User: The target is the HicB-like antitoxin of toxin-antitoxin system domain-containing protein from Deinococci, possibly a single domain of it.
Target sequence: MEKTTPQTIEHLLTLPYKIELYPEPEGGFTALHPELSGCMTQGETVEETLQMLQEAKEIWLETALEMGLQIPEPDSVKPKSRKQG
Starting antibody Fv, heavy then light chain: VH: EVQLVESGPALVKPTQTLTLTCSFSGFRGSQGFIAESWIRQPPGKALEWLALISESNKSSYITYSSSLKTRLTISKDTSKSQVVLTMTNMDPVDTATYYCARAFYFYDEGSWVIYLWGRGTLVTVSS VL: QPVLTQPPSASGTPGQRVTISCSGSSSNMGDYGVSWYQQVPGTAPKLLIYGNNERPSGVPDRFSGSKSATSASLAISGLQSEDEADYYCAASPISSDDAIVFGGGTKLTVL

This is the structural model for those sequences.
């Protein structure tokens, strides 16, 4: 569709994708972006894990653009009268 | 731009060990949904998958062609943006173009998809 | 090494529709996604179709894919001379040691 203009990596990196963070029973954390299927990483501390997730997001989005995938917008950007927090 | 460059010897004698290096311009980090892979193609013949490596910061996933696994070793050095394949006991039938490739894991379909190929390097195995 | 089965050759004239089949088994194809690669003579392969029927950016819409449980098909409509190439299907049967399994390849000739 002509209305579906190509998304740029610069624009996508400004979008507020959700972050989910899970403590692991053996120690450390797993973090992911639920809107970006498979975009996840693991680290020893919360800060380290979130830094690694940012790098994972960059690579995920770059690869998806190279492959021509339809990249979803974050739920918080969708046009609704009431947004989830 | 991301490019894959294969390097290694053009000629190998029978019984020798082949070492091939794949270098990335712009390669960064280790992600579980990204893998590097080696594929070969004998002259005029079909593509044959050899090995795949995917590393995250805490774990590594490595797998080899079931028919060749005793001869293959793959490793990745993220600090150098390199992946290395070693293949032991080379034979003239191993003459082929060897490709480095990058693959993306599709969780919904449980599959690796190759989206980027190097130009390949011809390795001839001859006395 | 397991190989998905493709016809060794196919041909058509410009403007025609050509299909290339790819057959596997439940263990090496089943519910897994199928990809297709185009290899112009003397060059490296490139991704043509992923996820059975999805096209990367830049691949013309005259290329299409389909899949049933153990069979996949690549269709090329409006055949052009530059479509003359080798075509490979691939699957990723994670239940086996082989992460990627290729078909034997199909040489497409444009007459």
């Amino acid at each position: 569709m002509e209305k579906t203009t190509p998304q740029t990596i610069e624009h996508l990196l400004t979008l507020p994708y959700k972050i989910e963070l899970y403590p692991e029973p053996e120690g450390g954390f797993t973090a992911l972006h639920p809107e970006l299927s498979g975009c996840m990483t693991q680290g020893e501390t919360v800060e380290e894990t979130l830094q690694m997730l940012q790098e994972a997001k960059e690579i995920w989005l770059e690869t998806a653009l190279e492959m021509g995938l339809q990249i979803p917008e974050p739920d918080s950007v969708k046009p609704k009268s009431r947004k989830q927090g | 731009e991301v490019q894959l460059v294969e390097s290694g010897p053009a000629l190998v004698k029978p019984t020798q060990t082949l070492t091939l290096t794949c270098s990335f311009s712009g390669f960064r980090g280790s992600q579980g949904f990204i893998a590097e892979s080696w594929i070969r193609q004998p002259p005029g013949k079909a593509l044959e998958w050899l090995a795949l490596i995917s590393e995250s910061n805490k774990s590594s996933y490595i797998t080899y062609s079931s028919s060749l696994k005793t001869r293959l070793t793959i490793s990745k050095d993220t600090s150098k943006s390199q992946v290395v394949l070693t293949m032991t006991n080379m034979d003239p039938v191993d003459t082929a173009t060897y490709y480095c490739a990058r693959a993306f894991y599709f969780y919904d379909e449980g599959s690796w998809v190759i989206y980027l190929w190097g130009r390949g390097t011809l390795v001839t195995v001859s006395s | 090494q397991p190989v998905l089965t493709q016809p060794p050759s196919a041909s058509g004239t410009p403007g025609q529709r050509v299909t290339i089949s790819c057959s596997g088994s439940s263990s090496n194809m089943g519910d897994y996604g199928v990809s297709w690669y185009q290899q112009v003579p003397g060059t490296a392969p490139k991704l043509l179709i992923y996820g059975n029927n999805e096209r990367p950016s830049g691949v013309p819409d005259r290329f299409s894919g389909s899949k049933s449980a153990t069979s996949a098909s690549l269709a090329i409509s409006g055949l052009q001379s530059e479509d003359e190439a080798d075509y490979y299907c691939a699957a990723s049967p994670i239940s086996s040691d082989d992460a990627i399994v290729f078909g034997g390849g199909t040489k497409l000739t444009v007459l």
Every structure and every binding effect discussed here is computed; none has been measured. Residues are numbered sequentially along each chain. Round 1 is heavy-chain Y115K. Y115 sits in CDR-H3 and packs against target T63 and M67. Rank Y115K against the reference: which is predicted to bind more strongly?

Model: The reference, by a large predicted margin, so it stays. The model finds no reliable placement for K115, so its new contacts can't be read. A likely reason is that lysine swaps an aromatic ring for a charged, flexible chain beside the nonpolar M67.

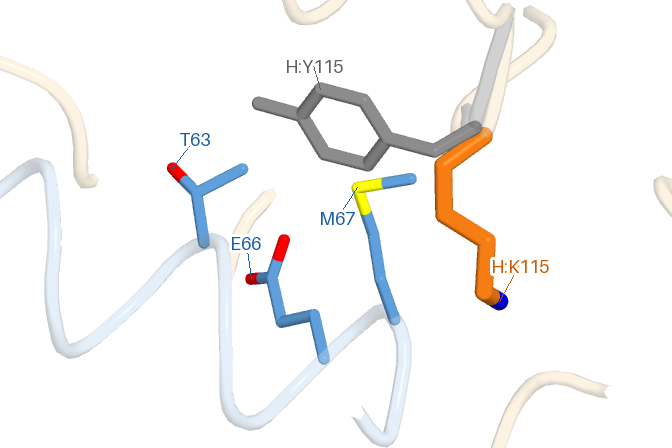
Heavy-chain Y115K near target T63, E66 and M67 (blue), with the old side chain in gray and the new one in orange, laid onto the earlier design's pose. The close-ups each come from a single predicted structure, whose polar contacts are dashed; the text follows the consensus of the predictions, so the two can differ.

User: Round 2 pairs two CDR-H3 substitutions, heavy-chain V113D and Y115N. V113 touches target M67; Y115 touches T63 and M67. Does the pair bring about stronger predicted binding than the reference?

Model: No, predicted binding weakens greatly, and the reference is kept. D113 only grazes M67, N115 keeps M67 but loses T63, and heavy-chain F106 lets go of M67. Heavy-chain R102 gains a salt bridge with target E66 and F104 gains contact with L69, without rescuing the prediction. Putting polar side chains around M67 probably hurts, though the pair can't be split.

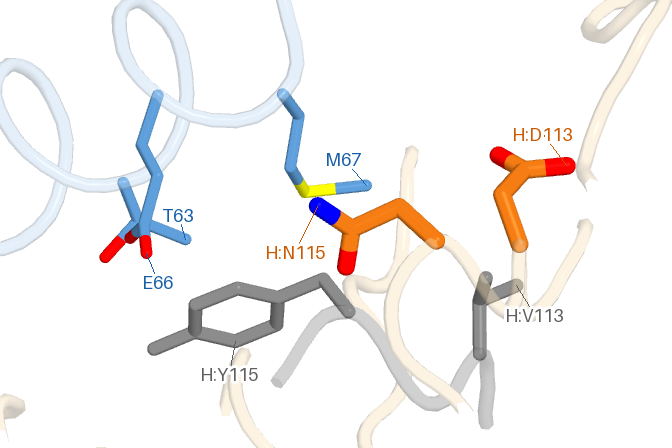
Heavy-chain Y115N and V113D near target T63, E66 and M67.

User: Round 3 is heavy-chain F33V with D108F. F33, in CDR-H1, packs against target C39, A56, I59 and W60; D108, in CDR-H3, just brushes S37. Assume both were introduced. Is binding predicted to drop?

Model: Yes, and by a lot; neither is carried forward. Neither new side chain gets a trustworthy position. Valine is much smaller than phenylalanine and may fill the space beside W60 poorly, but D108F could share the blame.

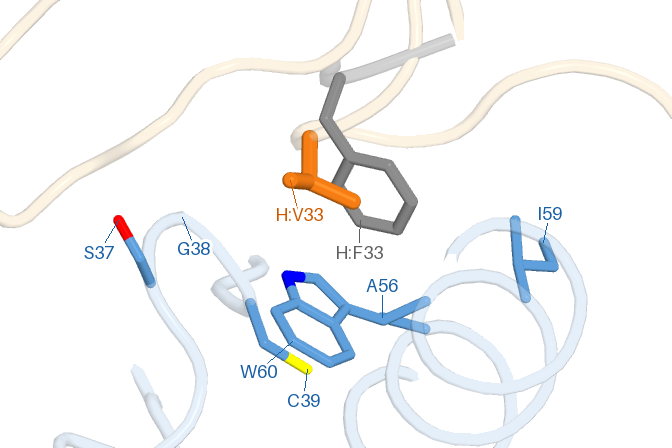
Heavy-chain F33V near target S37, G38, C39, A56, I59 and W60.

User: Round 4 is a single substitution in CDR-H3, heavy-chain F104Y. F104 packs against target W60, T63 and M67. Is predicted binding worse or better with it?

Model: Much worse, and the reference holds. The model can't settle on a position for Y104. The only chemical change is an added hydroxyl, so the likely trouble is a polar group placed among largely nonpolar neighbours.

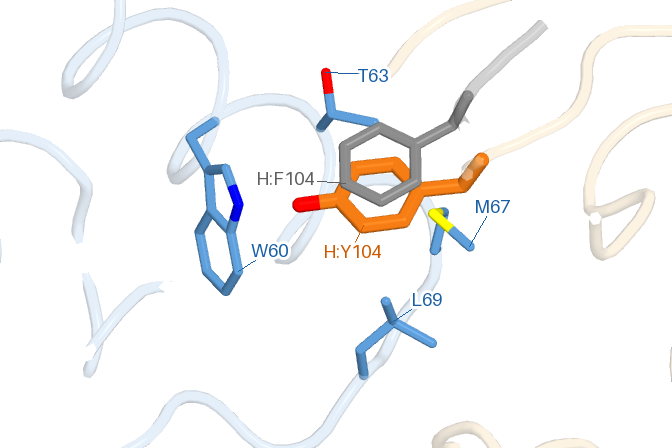
Heavy-chain F104Y near target W60, T63, M67 and L69.

User: Round 5 is heavy-chain R28K, in CDR-H1. R28 forms a salt bridge with target E58. Would the variant be a stronger or a weaker candidate for binding, as predicted?

Model: Neither; it seems about equivalent, so the reference keeps R28. K28 loses the salt bridge and merely skims I59. The positive charge remains, which may be enough near the target's acidic residues.

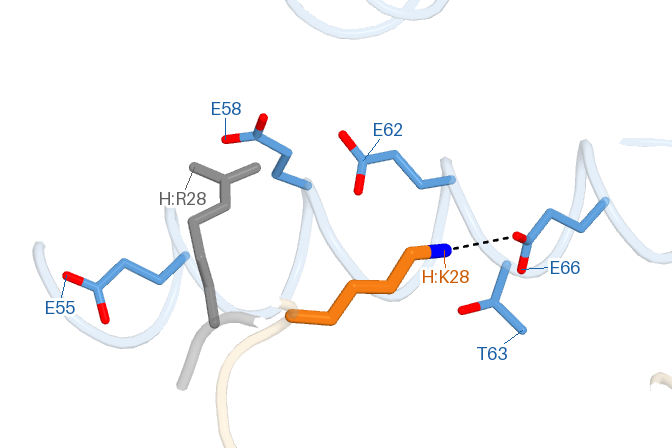
Heavy-chain R28K near target E55, E58, E62, T63 and E66.

User: Round 6 combines heavy-chain N57L, F104W and Y115S. N57, in CDR-H2, hydrogen-bonds to the backbone of target Q42 and packs on M52. F104 contacts W60, T63 and M67, and Y115 contacts T63 and M67. Rank the triple variant against the reference: which is predicted to bind more strongly?

Model: The reference, by a wide predicted margin; all three substitutions are dropped. L57 keeps M52 but loses the hydrogen bond. W104 keeps its contacts and adds L69, while S115 retains only M67. Heavy-chain F106 loses both M67 and L69. The lost hydrogen bond and the small serine are plausible causes, but the round doesn't separate them.

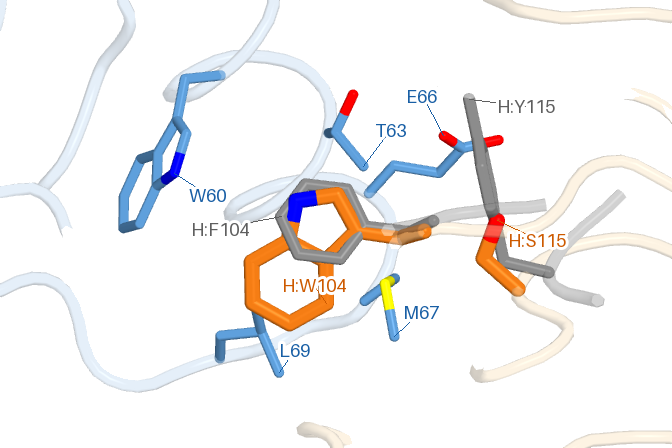
Heavy-chain F104W and Y115S near target W60, T63, E66, M67 and L69.

User: Round 7 brings heavy-chain R28H and G29Y in CDR-H1, plus D108V in CDR-H3. R28 holds the salt bridge with target E58, G29 grazes E55, and D108 grazes S37. Do these bring about stronger predicted binding than the reference?

Model: No, predicted binding falls sharply, and the reference is unchanged. H28 has no lasting contact, Y29 now packs against I59, and V108 still only grazes S37. The contacts don't explain so large a drop: R28K also gave up the salt bridge, at no clear predicted cost.

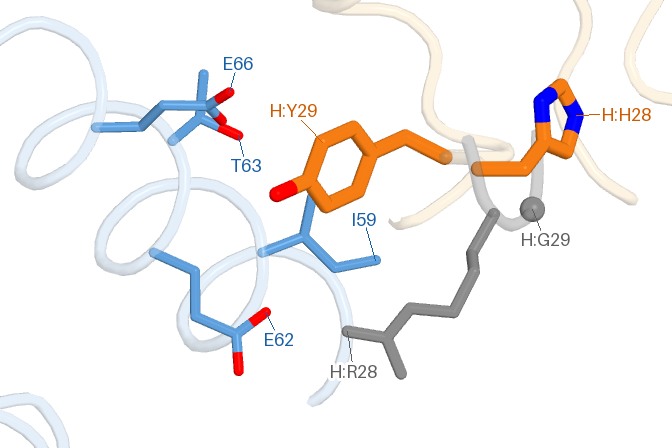
Heavy-chain R28H and G29Y near target I59, E62, T63 and E66, with the old binder laid onto the new pose.

User: Round 8 joins heavy-chain F33H and Y107I with light-chain Y50H. F33 packs on target C39, A56, I59 and W60. Y107, in CDR-H3, packs on G38. Light-chain Y50, a framework residue, packs on M67 and L69. Assume all three were introduced. Is binding predicted to drop?

Model: Yes, heavily, and none is kept. No new side chain is placed with confidence. Histidine is more polar than phenylalanine, a doubtful match for the nonpolar surroundings of position 33, but the individual effects can't be told apart.

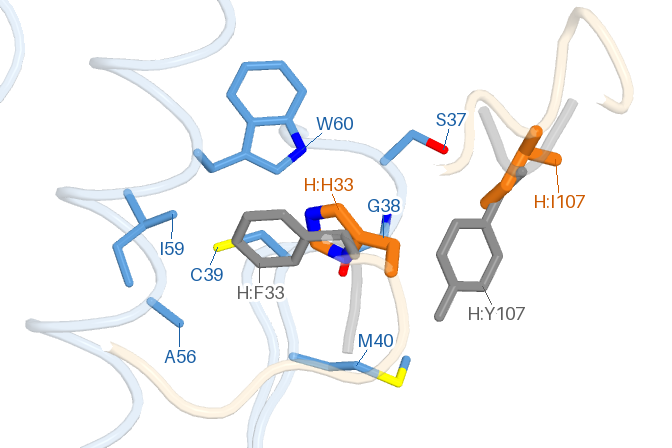
Heavy-chain F33H and Y107I near target S37, G38, C39, M40, A56, I59 and W60.

User: Round 9 takes heavy-chain F33V alone, with F33 still on target C39, A56, I59 and W60. Is predicted binding worse or better?

Model: Far worse, so F33 remains in the reference. V33 packs on G38 in place of all four original contacts. This isolates the substitution: losing the large aromatic side chain is predicted to be costly by itself, probably because valine is too small to replace it.

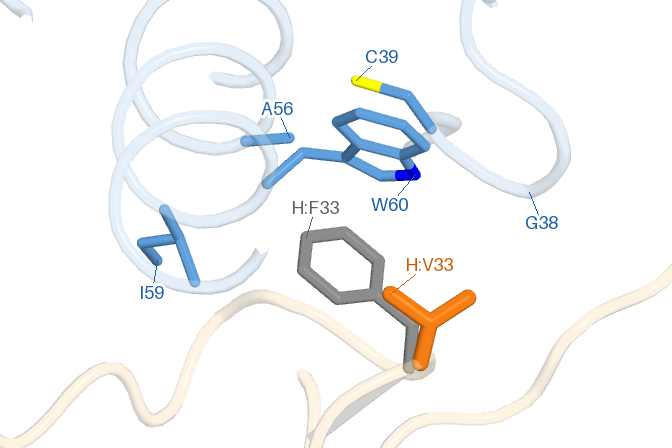
Heavy-chain F33V near target G38, C39, A56, I59 and W60.

User: Round 10 is light-chain Y50L. Y50 packs on target M67 and L69. Would this variant be a stronger or a weaker candidate for binding, as predicted?

Model: Stronger, it seems, by a plain margin; Y50L joins the reference. L50 keeps L69 but loses M67, so the contacts alone don't explain the gain. Leucine's wholly nonpolar side chain does suit L69, which may contribute.

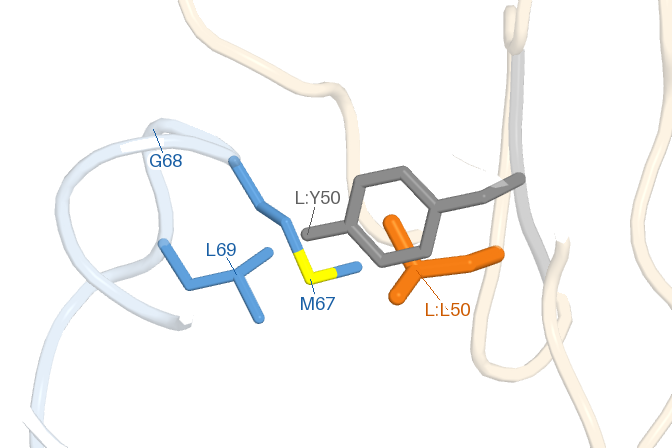
Light-chain Y50L near target M67, G68 and L69.

User: Round 11 starts from that updated reference and adds heavy-chain Y115R and light-chain L50H. Y115 touches target T63 and M67; L50 touches L69. Rank the variant against the reference: which is predicted to bind more strongly?

Model: The reference, very clearly in the predictions, so Y115 and L50 stay. Neither replacement has a dependable position. Both are more polar than suits nonpolar M67 and L69, a likely reason, though the two effects are not separated.

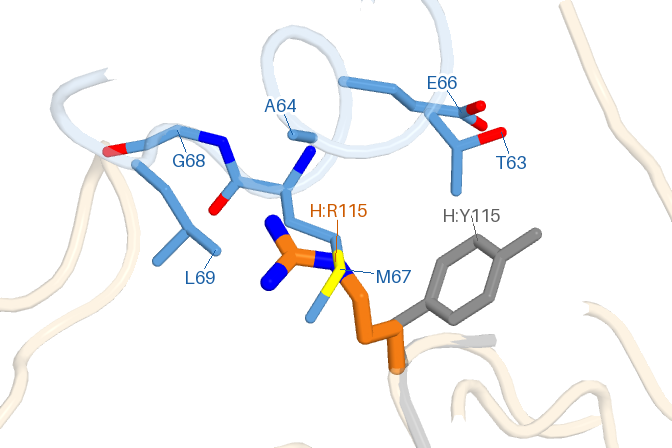
Heavy-chain Y115R near target T63, A64, E66, M67, G68 and L69, laid onto the earlier design's pose.

User: Round 12 is heavy-chain Q31V with L116R. Q31, in CDR-H1, packs on target A56 and I59; L116, in CDR-H3, has no steady contact. Does the pair bring about stronger predicted binding than the reference?

Model: Yes, plainly stronger binding is predicted, and both enter the reference. V31 keeps A56 and I59, while R116 forms a salt bridge with E66. Heavy-chain Y115 also reaches E66, and the backbone of light-chain S57 hydrogen-bonds with that of M67. Nonpolar valine suits A56 and I59, and arginine's charge suits E66, but the credit can't yet be divided.

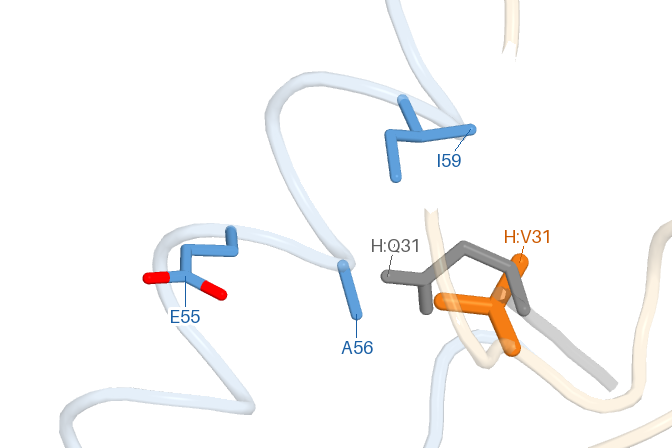
Heavy-chain Q31V near target E55, A56 and I59.

User: Round 13 puts heavy-chain F33K and F104Y into the new reference. F33 packs on target C39, A56, I59 and W60; F104 packs on W60, T63 and M67. Assume both were introduced. Is binding predicted to drop?

Model: Yes, by a large amount; both phenylalanines stay. The model commits to no position for K33 or Y104. F104Y was already predicted to be harmful alone, and a charged lysine among nonpolar neighbours probably doesn't help.

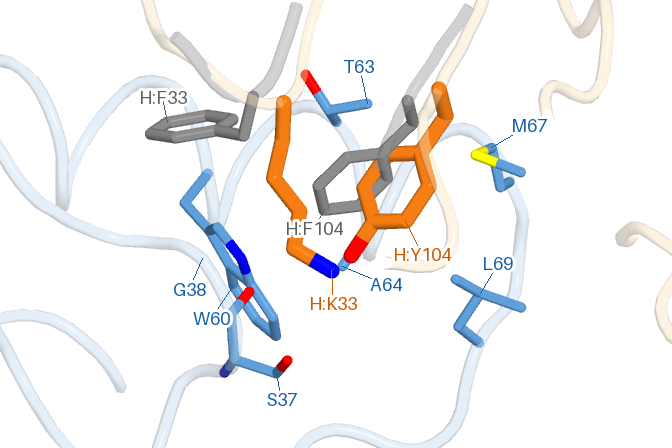
Heavy-chain F33K and F104Y near target S37, G38, W60, T63, A64, M67 and L69.

User: Round 14 is heavy-chain S30E, in CDR-H1. S30 has no steady contact with the target. Is predicted binding worse or better?

Model: Neither; it is about unchanged, and the reference keeps S30. E30 makes no steady contact either, which fits the flat result. The backbone hydrogen bond between light-chain S57 and target M67 disappears, without a clear predicted penalty.

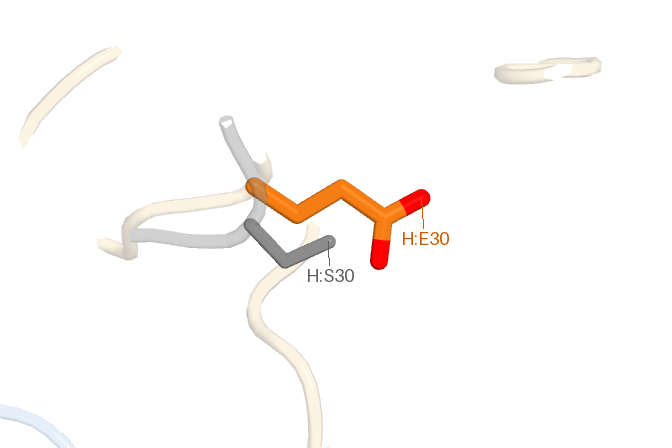
Heavy-chain S30E, with no target residue close enough to be drawn.

User: Round 15 is heavy-chain R116G. R116 holds the salt bridge with target E66. Would the variant be a stronger or a weaker candidate for binding, as predicted?

Model: Neither; it seems roughly equivalent, and R116 stays in the reference. G116 has no steady contact, so the salt bridge is gone at little predicted cost. Perhaps it is too exposed to add much. That also cautions against crediting round 12's gain to this salt bridge.

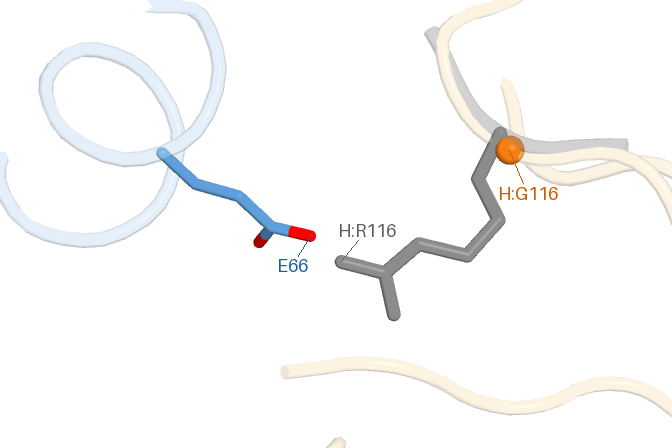
Heavy-chain R116G near target E66.

User: Round 16 combines heavy-chain G29L and Y107E with light-chain P56A. G29 grazes target I59, Y107 packs on S37 and G38, and light-chain P56, in CDR-L2, grazes M67. Rank the variant against the reference: which is predicted to bind more strongly?

Model: The variant, by a plain predicted margin, and all three substitutions are carried forward. L29 packs on M52, E55 and A56. E107 hydrogen-bonds to S37 and to the backbone of G38. Light-chain A56 still only grazes M67, but the side chain of light-chain S57 gains hydrogen bonds to the backbone of E66 and G68. Heavy-chain F106 loses M67. The added nonpolar and polar contacts probably help, with no single substitution isolated.

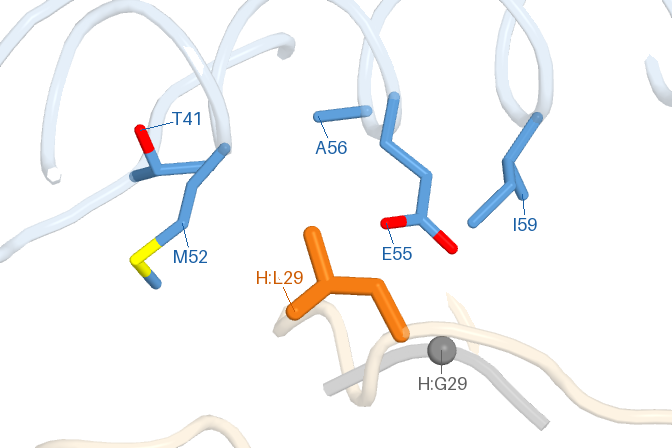
Heavy-chain G29L near target T41, M52, E55, A56 and I59.

User: Round 17 is heavy-chain V31D, I34S and Y115F. V31 packs on target A56 and I59, I34 on T63, and Y115 on T63, E66 and M67. Does the trio bring about stronger predicted binding than the reference?

Model: No, predicted binding weakens greatly, and the reference stands. None of the three is placed reliably. Aspartate brings charge to a nonpolar patch, a likely problem, but the share due to I34S or Y115F is unknown.

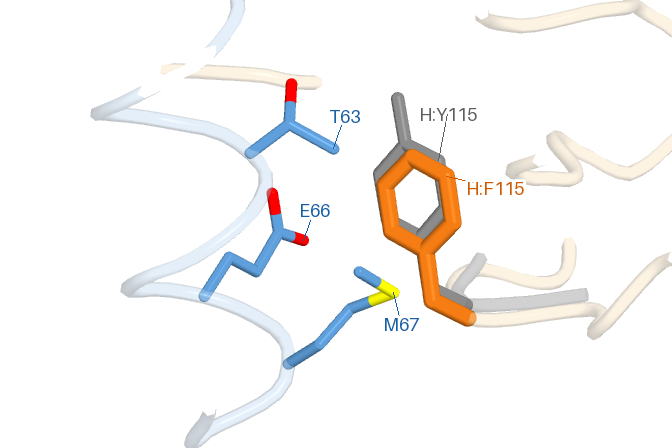
Heavy-chain Y115F near target T63, E66 and M67.

User: Which design is the overall best?

Model: The reference set in round 16, predicted to bind far more strongly than the start. It carries heavy-chain G29L, Q31V, Y107E and L116R, and light-chain Y50L and P56A.
Best design: VH: EVQLVESGPALVKPTQTLTLTCSFSGFRLSVGFIAESWIRQPPGKALEWLALISESNKSSYITYSSSLKTRLTISKDTSKSQVVLTMTNMDPVDTATYYCARAFYFEDEGSWVIYRWGRGTLVTVSS VL: QPVLTQPPSASGTPGQRVTISCSGSSSNMGDYGVSWYQQVPGTAPKLLILGNNERASGVPDRFSGSKSATSASLAISGLQSEDEADYYCAASPISSDDAIVFGGGTKLTVL

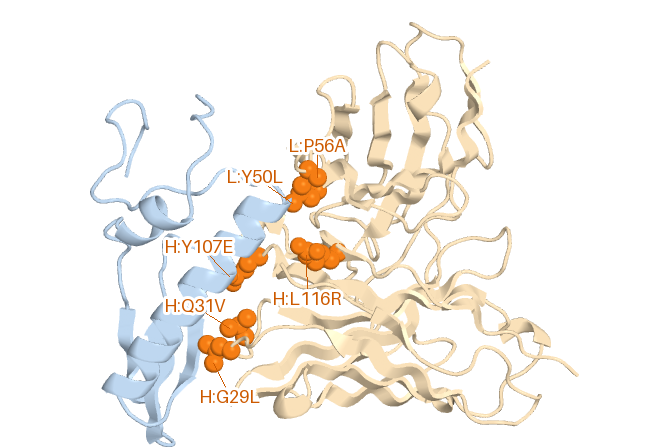
The whole final complex, with the target in pale blue, the binder in pale orange, and the side chains that differ from the start as orange spheres.

User: What does this target want from a binder?

Model: The predictions favor large, nonpolar aromatics at the centre. Heavy-chain F33 sits against C39, A56, I59 and W60, and F104 against W60, T63 and M67; F33V and F104Y are each predicted to be very costly alone. Heavy-chain Y115 also looks best left as tyrosine: lysine fails alone, while asparagine, serine, arginine and phenylalanine fail only in combinations, so their own effects are less certain.

Around that core, nonpolar side chains of moderate size are favored. Leucine at light-chain 50, facing L69, is supported by a single substitution. Valine at heavy-chain 31 and leucine at heavy-chain 29, near A56, appear in improved combinations, so their individual value is only suggested. Charge or extra polarity at heavy-chain 31 and 33 or light-chain 50 is best avoided, though V31D, F33H, F33K and Y50H/L50H were never tried alone.

At the rim, polar groups find partners. Heavy-chain E107 hydrogen-bonds with S37 and G38, N57 with the backbone of Q42, and K58 forms a salt bridge with E44; K58 was never varied. Not every charged contact counts for much, however: R28K and R116G each lose a salt bridge with little predicted change. The predictions therefore favor protecting the aromatic core first, and treating salt bridges at the edge as optional until tested singly.